Client: My target is the UPF0297 protein lp_2275: MSSLDKTMYFDFDNDSVKDVHDTLTTVYEALQEKGYNPINQIVGYLLSGDPAYIPRLKDARNLIRKHQRDEIIEELVKSYLKADKDVDA

The starting nanobody is: EVQLLESGGGLVQPGGSLRLSCAASGFTFSEAFMSWVRQAPGKGPEWVSGIEGIYGSTYYADSVKGRFTISRDNSKNTLYLQMNSLRAEDTAVYYCAKGVPDYDDFYFDYRGQGTLVTVSS

In silico complex, binder last:
Amino acid sequence: MSSLDKTMYFDFDNDSVKDVHDTLTTVYEALQEKGYNPINQIVGYLLSGDPAYIPRLKDARNLIRKHQRDEIIEELVKSYLKADKDVDA
Amino acid sequence: EVQLLESGGGLVQPGGSLRLSCAASGFTFSEAFMSWVRQAPGKGPEWVSGIEGIYGSTYYADSVKGRFTISRDNSKNTLYLQMNSLRAEDTAVYYCAKGVPDYDDFYFDYRGQGTLVTVSS
């Protein structure tokens, strides 16, 4: 691996962060509209891998399936730890 | 493959009680969101109740709230519906189903064959 590849600041695409955020927002709204506890259903999906936790309303089931579950979990962990840092600063 | 088998249906008088059971296999039952759906003669399907696997939260249609109780026994891979204070309007074929109610495959791909409940005087 060349050192030039390590220094390229465009190797990472912030669009995946926005996509996960937009997906979870839409999924949350669909779940809330259907009267579920949205956090419980999203956690149920993430832990089980079963998309049947997520309704089809607003295309939510298809949207959440666009991402690998570990990708979603990684983005949630990153966002939480960054938000704690920003608050403390 | 997902397999669901309902039992416990029958003929009961108004005001009576029945307990439905659903034996499940082919998936991790303890983690699944499970539902009961019913279809009365000549009508479309109606979602009755649901229970999620992780937190155990329960959900009920307004038409059955306070009369029906959904439960699960993860050690037996079995879903239950306790139906009390039954009314003629509860007459239907009752299906055990995997997933939330707005899923059309829910009625064809991930439900059992059903058990008939008839409430008649």
């Amino acid at each position: 691996m060349s050192s030039l590849d390590k220094t390229m600041y465009f190797d990472f695409d912030n669009d995946s962060v926005k996509d996960v955020h937009d997906t979870l927002t839409t999924v949350y709204e669909a779940l809330q509209e259907k009267g579920y506890n949205p956090i419980n259903q999203i956690v149920g999906y993430l832990l089980s891998g079963d998309p049947a936790y997520i309704p089809r309303l607003k295309d939510a089931r298809n949207l959440i399936r666009k991402h690998q579950r570990d990708e979603i979990i990684e983005e949630l962990v990153k966002s939480y730890l960054k938000a704690d840092k920003d608050v403390d600063a | 493959e997902v397999q669901l088998l309902e039992s416990g249906g029958g003929l009961v008088q108004p005001g009576g009680s029945l307990r439905l059971s659903c034996a499940a296999s082919g998936f991790t039952f303890s983690e699944a969101f499970m539902s009961w759906v019913r279809q009365a003669p000549g009508k479309g399907p109606e979602w009755v109740s649901g229970i999620e696997g992780i937190y155990g939260s329960t959900y009920y249609a307004d038409s059955v709230k306070g009369r029906f109780t959904i439960s699960r026994d993860n050690s037996k891979n079995t879903l239950y519906l306790q139906m009390n204070s039954l009314r003629a309007e509860d007459t239907a074929v009752y299906y055990c189903a995997k997933g939330v109610p707005d899923y059309d495959d829910f009625y064809f791909d991930y439900r059992g064959q059903g058990t008939l409940v008839t409430v008649s005087s």

Where do they meet?

Consultant: On helices and loops around target Y36, Q41 and Y53. Binder F33 lies against all three, V100 sits among target Y36, Y53 and P55, and binder K98 and D105 form salt bridges with target D50 and R56, respectively. All structures and binding effects here are computed, with no experimental test. Numbering is sequential along each chain, and residues are the binder's unless marked as the target's.

Client: What happens with F to M at position 33, V to F at 100 and D to Y at 102?

Consultant: Computed binding goes down. The variant has no reliable pose, so its contacts are unknown. Methionine removes the central CDR1 ring, and phenylalanine may crowd the space V100 occupies in CDR3.

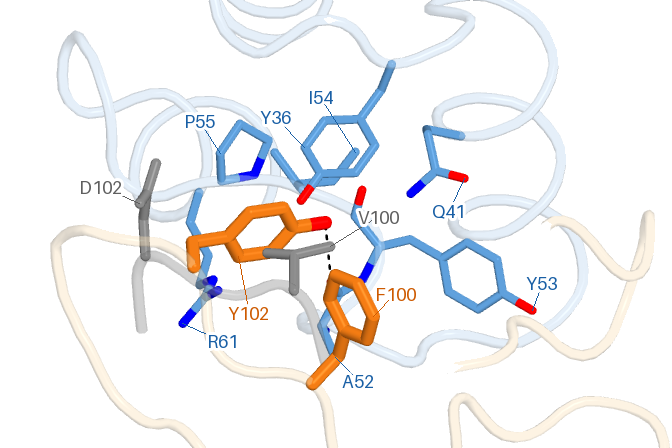
Substitutions at 100 and 102 with target Y36, Y53 and P55; old side chains are gray, new ones orange and target residues blue. Only one of the repeated predictions is pictured each time, with dashes for its possible hydrogen bonds; the description keeps to bonds found in a majority of the models.

Client: And E to R at position 31, S to N at 57 and G to E at 99?

Consultant: Computed binding goes down sharply. Originally, E31 touches target S48 and S57 hydrogen-bonds to target N40. Reversing one charge and adding another beside target A52 could be disruptive, but there is no dependable pose to check.

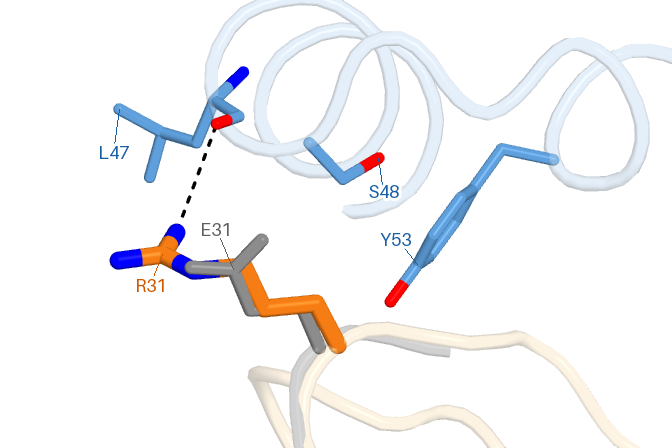
E to R at 31, with target L47, S48 and Y53.

Client: What about E to L at position 31 and Y to F at 103?

Consultant: This pair sends computed binding down. It removes a charge near target S48 and the hydroxyl from a ring resting on target R56. The new arrangement is uncertain, leaving the cause open.

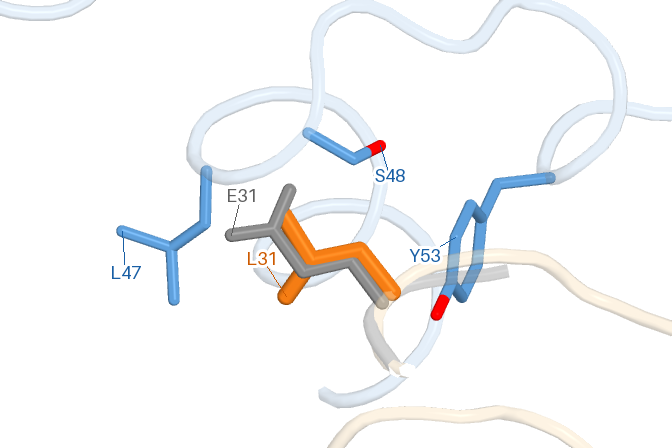
E to L at 31, with target L47, S48 and Y53.

Client: Y to L at position 55, V to R at 100 and Y to L at 103?

Consultant: Computed binding goes down, with no trustworthy pose. Y55 in CDR2 originally covers target N40 and V43. Two rings disappear, and arginine puts a long, charged chain in a largely hydrophobic spot, plausibly a poor match.

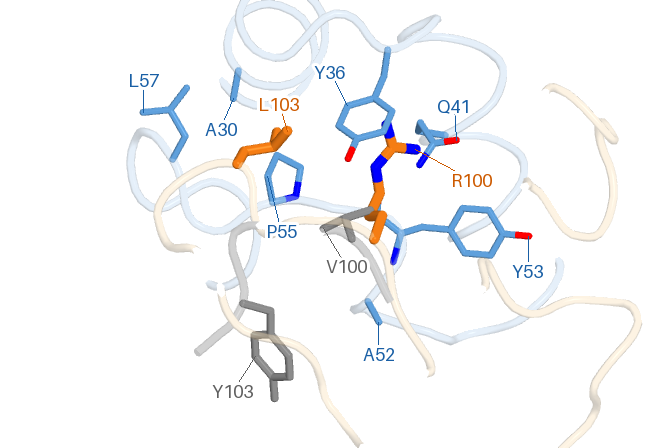
Substitutions at 100 and 103, overlaid on the earlier pose, with target Y36, Y53 and P55.

Client: How about A to S at position 32 and V to I at 100?

Consultant: Here computed binding goes down. A32 only grazes target D50 and Y53, while V100 shares a backbone hydrogen bond with target A52. Both substitutions are modest, and without a settled pose the drop is unexplained.

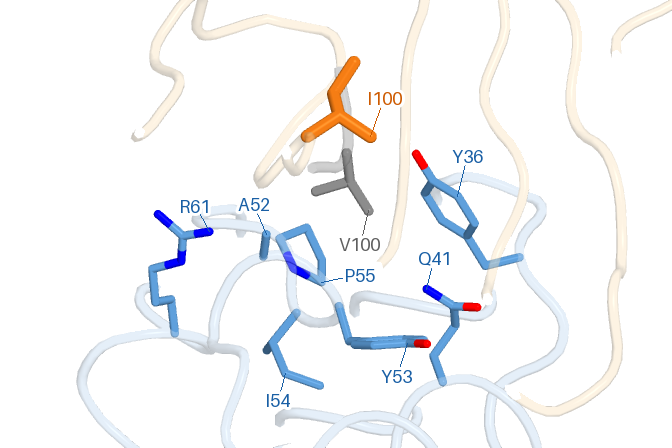
V to I at 100, with target Y36, A52 and Y53.

Client: F to S at position 33, S to Y at 57 and Y to R at 59?

Consultant: Computed binding goes far down. F33 and Y59 both lean on target Y36, so losing both rings probably strips away important packing. Tyrosine may also be too large to replace S57 beside target N40. The variant cannot be placed reliably.

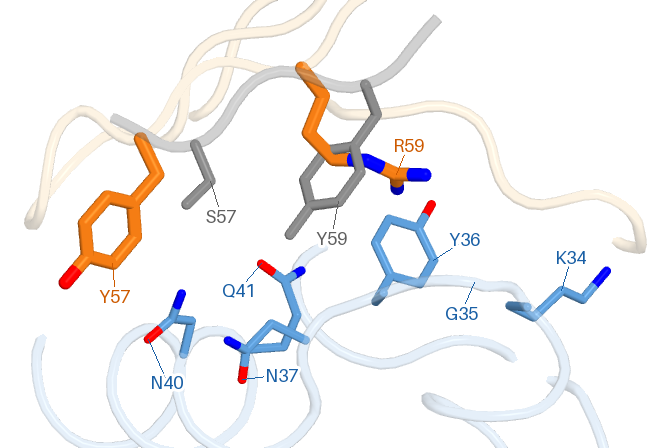
Substitutions at 57 and 59, with target Y36, N37 and N40.

Client: E to D at position 31 with Y to I at 59?

Consultant: That takes computed binding down. Aspartate shortens the reach toward target S48, and isoleucine cannot make Y59's hydrogen bond to the backbone of target N37. Either might matter, though the new contacts are unclear.

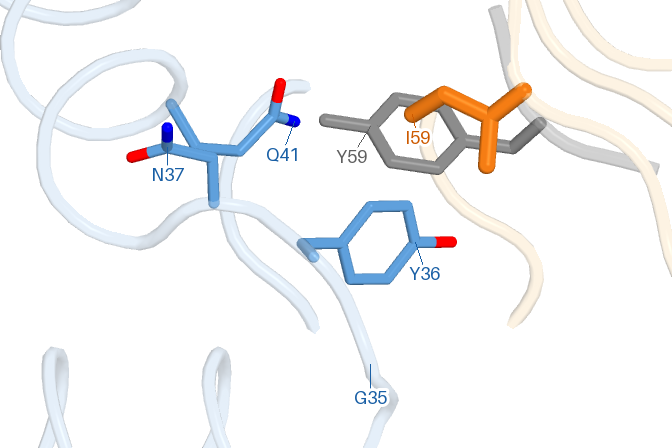
Y to I at 59, with target Y36 and N37.

Client: K to R at position 98 and G to W at 99?

Consultant: Computed binding goes down. Arginine keeps the charge that pairs with target D50 but changes its geometry, and tryptophan adds bulk where glycine skims target A52. Crowding is only a guess, since no convincing pose emerges.

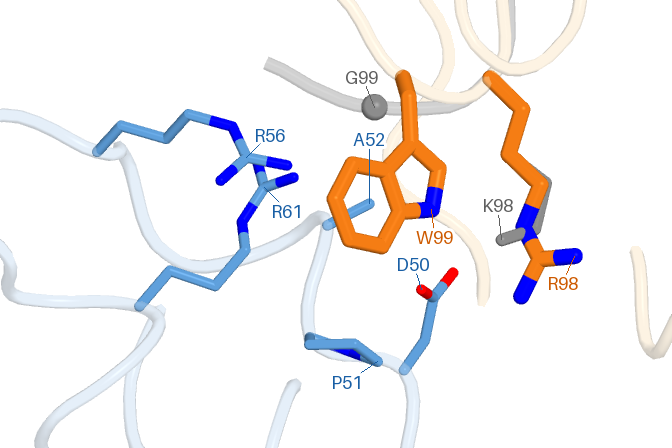
Substitutions at 98 and 99, overlaid on the earlier pose, with target D50 and A52.

Client: E to L at position 31, E to N at 52 and V to I at 100?

Consultant: Computed binding goes up greatly, and this variant replaces the starting design as the current lead. Where E52 rested against target Y53, the neutral amide of N52 hydrogen-bonds to target Q41. I100, one carbon larger, keeps valine's contacts and also reaches target I54. L31 preserves the old contacts, and F33 gains a backbone hydrogen bond to target Y53.

L31 and I100 each appear in an earlier losing variant, which suggests that N52 or the combination matters, but no substitution is isolated.

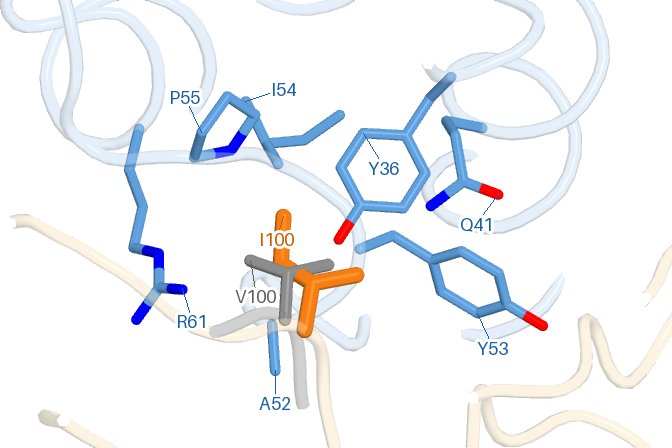
V to I at 100, with target Y36, Y53, I54 and P55.

Client: From that lead, P to G at position 101 and F to D at 106?

Consultant: Computed binding goes up, so both substitutions join the current lead. Contacts don't explain it: P101 only brushes target Y36, and G101, F106 and D106 make no lasting contact. A more flexible backbone or a more polar surface may help CDR3 settle.

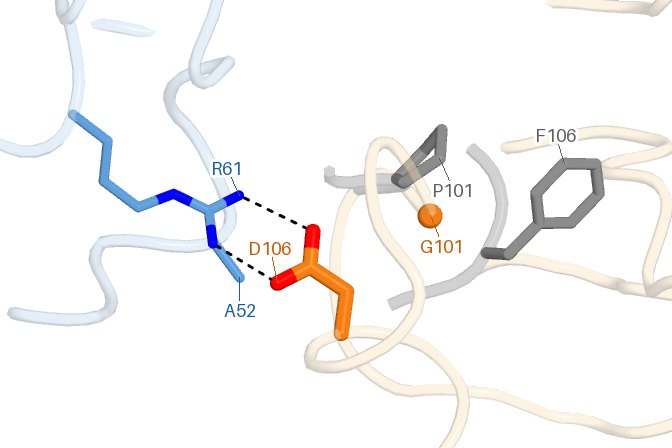
Substitutions at 101 and 106, the old binder overlaid on the new pose, with target A52 and R61.

Client: Y to L at position 55 and D to L at 102?

Consultant: Computed binding goes down steeply. In the current lead, D102 forms a salt bridge with target K34 and a hydrogen bond to the backbone of target R56. L102 trades both for packing against target Y36, while L55 loses touch with target V43. A new contact between binder I54 and target G44 apparently cannot compensate.

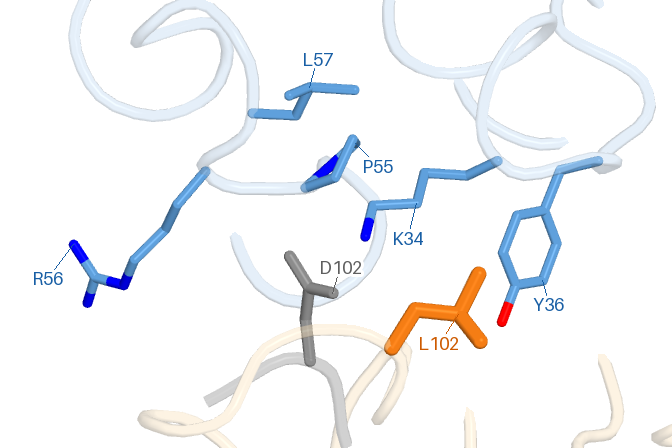
D to L at 102, with target K34, Y36 and R56.

Client: F to W at position 33, Y to F at 55 and K to V at 98?

Consultant: Together they drive computed binding far down. V98 loses the salt bridge to target D50, although F55 keeps tyrosine's contacts and the larger W33 reaches target A52. The pose shifts, separating L31 from target S48 and costing I100 its packing on target Y36 and backbone bond with target A52. Lost charge and added bulk could both contribute.

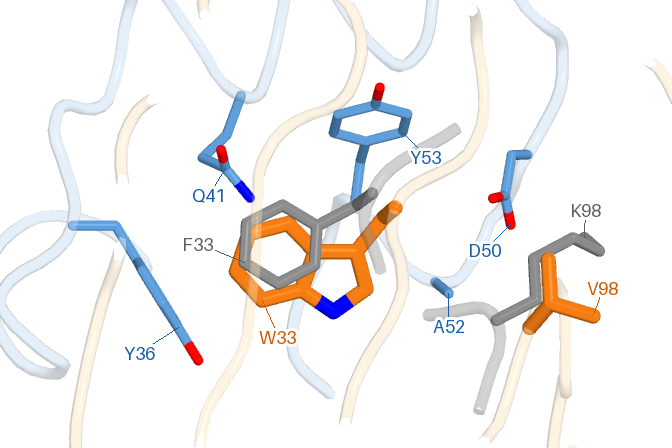
Substitutions at 33 and 98, with target Y36, D50, A52 and Y53.

Client: Y to L at position 55, now with G to M at 99?

Consultant: Computed binding goes down a long way. L55 still touches target N40 and V43, and M99 hardly meets the target. However, I100 loses its backbone bond with target A52, and F33's backbone bond switches from target Y53 to target D50. A side chain at 99 may disturb its neighbors, though leucine could share the blame.

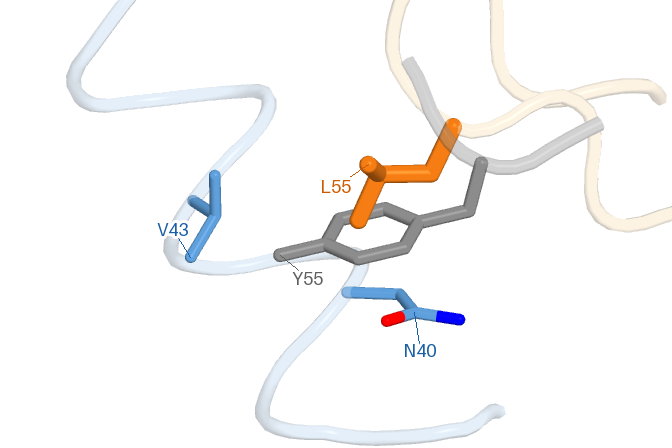
Y to L at 55, with target N40 and V43.

Client: L to V at position 31, N to Q at 52 and D to V at 106?

Consultant: Computed binding goes down heavily. V31 keeps leucine's contacts, and the longer Q52 retains hydrogen bonds to target N40 and Q41 while adding packing. F33 loses its backbone bond to target Y53, and V106 has no stable contact. These changes hardly account for so large a drop.

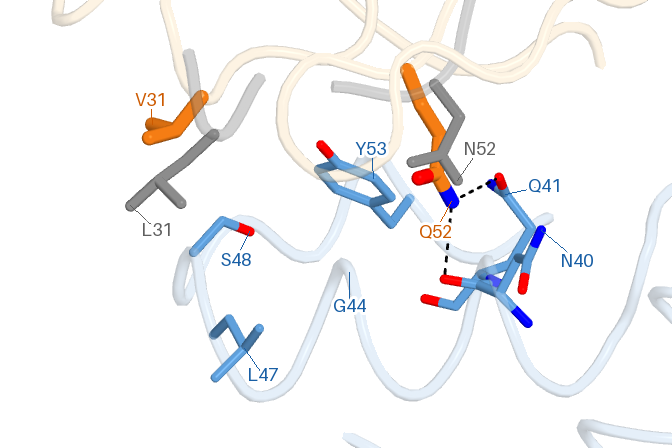
Substitutions at 31 and 52, with target N40, Q41, S48 and Y53.

Client: Y to I at position 59, Y to W at 103 and D to M at 105?

Consultant: These bring computed binding down. I59 still meets target Y36 but loses the hydrogen bond to target N37, and M105 gives up the salt bridge with target R56. Those polar losses seem the likely cause, since neither ring at 103 holds a contact here.

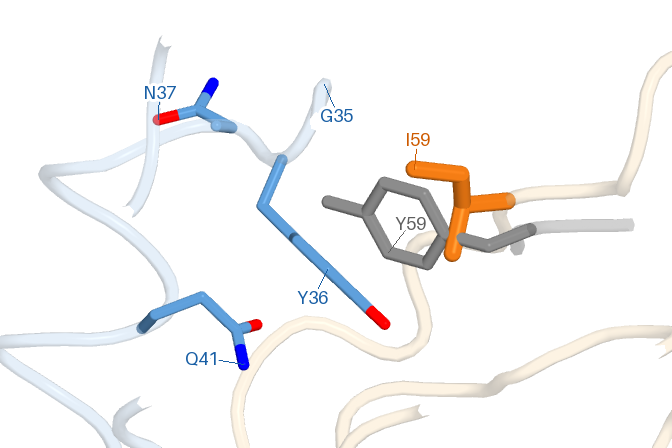
Y to I at 59, with target Y36 and N37.

Client: Y to N at position 55 and I to S at 100?

Consultant: Computed binding goes down sharply. N55 hydrogen-bonds to target N40 and S100 adds a bond to target A52, but the packing at both positions vanishes. Small polar groups seem poor replacements for side chains covering target V43, Y36, Y53 and P55.

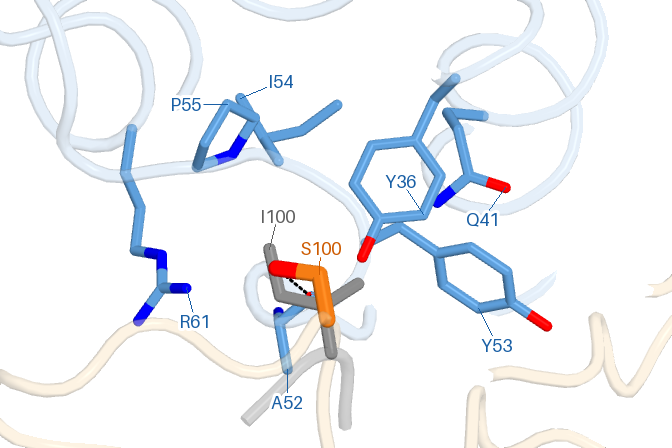
I to S at 100, with target Y36, A52, Y53 and P55.

Client: A to S at position 32, F to Y at 33 and Y to F at 103?

Consultant: Computed binding goes down. Y33 packs as phenylalanine does but lacks the backbone bond to target Y53, and D105's bridge to target R56 also disappears. S32 and F103 make little or no contact, so the added and removed hydroxyls may act indirectly.

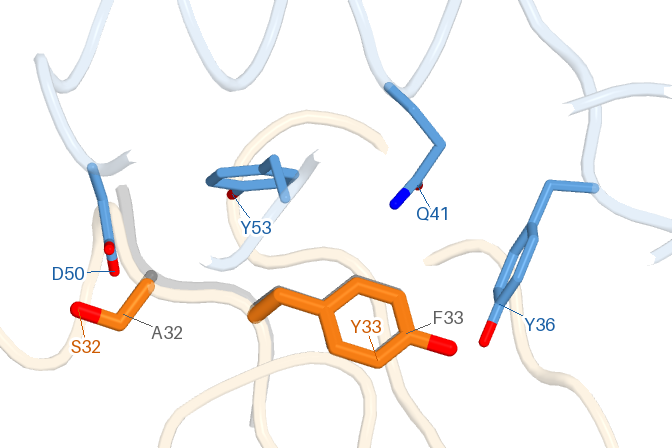
Substitutions at 32 and 33, with target Y36, Q41, D50 and Y53.

Client: N to W at position 52, Y to Q at 103 and D to Y at 105?

Consultant: Computed binding goes far down, and no credible pose remains. Tryptophan is probably too bulky where N52 bonds to target N40 and Q41, and tyrosine lacks the charge that pairs D105 with target R56.

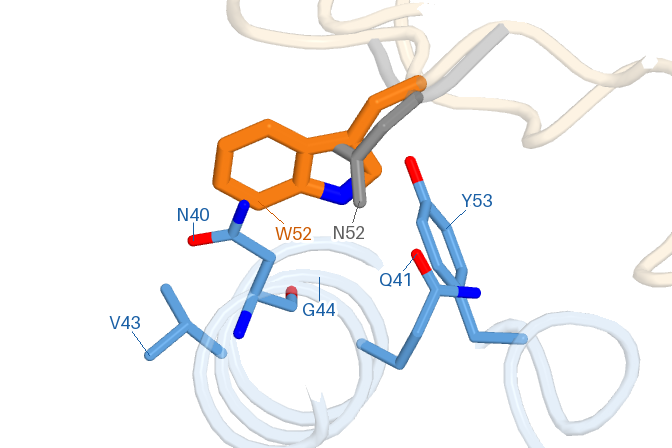
N to W at 52, with target N40, Q41 and Y53.

Client: Which design comes out best?

Consultant: The current lead, carrying L31, N52, I100, G101 and D106: EVQLLESGGGLVQPGGSLRLSCAASGFTFSLAFMSWVRQAPGKGPEWVSGINGIYGSTYYADSVKGRFTISRDNSKNTLYLQMNSLRAEDTAVYYCAKGIGDYDDDYFDYRGQGTLVTVSS

Its computed binding is far above the start's, and its interface is predicted with confidence.

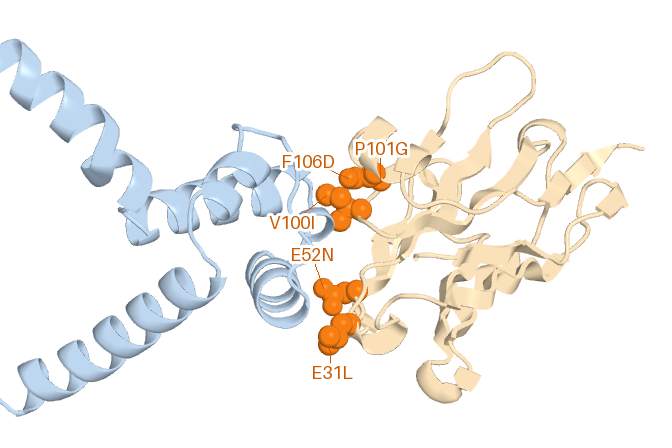
The whole final complex, target pale blue and binder pale orange, with side chains that differ from the start as orange spheres.

Client: So what does this target want from a binder?

Consultant: The predictions favor a hydrophobic center, with F33 and I100 against target Y36 and Y53, secured by backbone hydrogen bonds. In CDR2 they favor compact, polar N52 and S57 near target N40 and Q41, plus tyrosines at 55 and 59 for packing and, at 59, a hydrogen bond. Around these, K98, D102 and D105 complement the charges of target D50, K34 and R56. G101 and D106 are favored as a pair, without steady contact.

Because the substitutions come in groups, each single preference is an inference. Still, the predictions argue against extra bulk at 33, 52 or 99, a polar or much larger residue at 100, and trading salt bridges for hydrophobic side chains.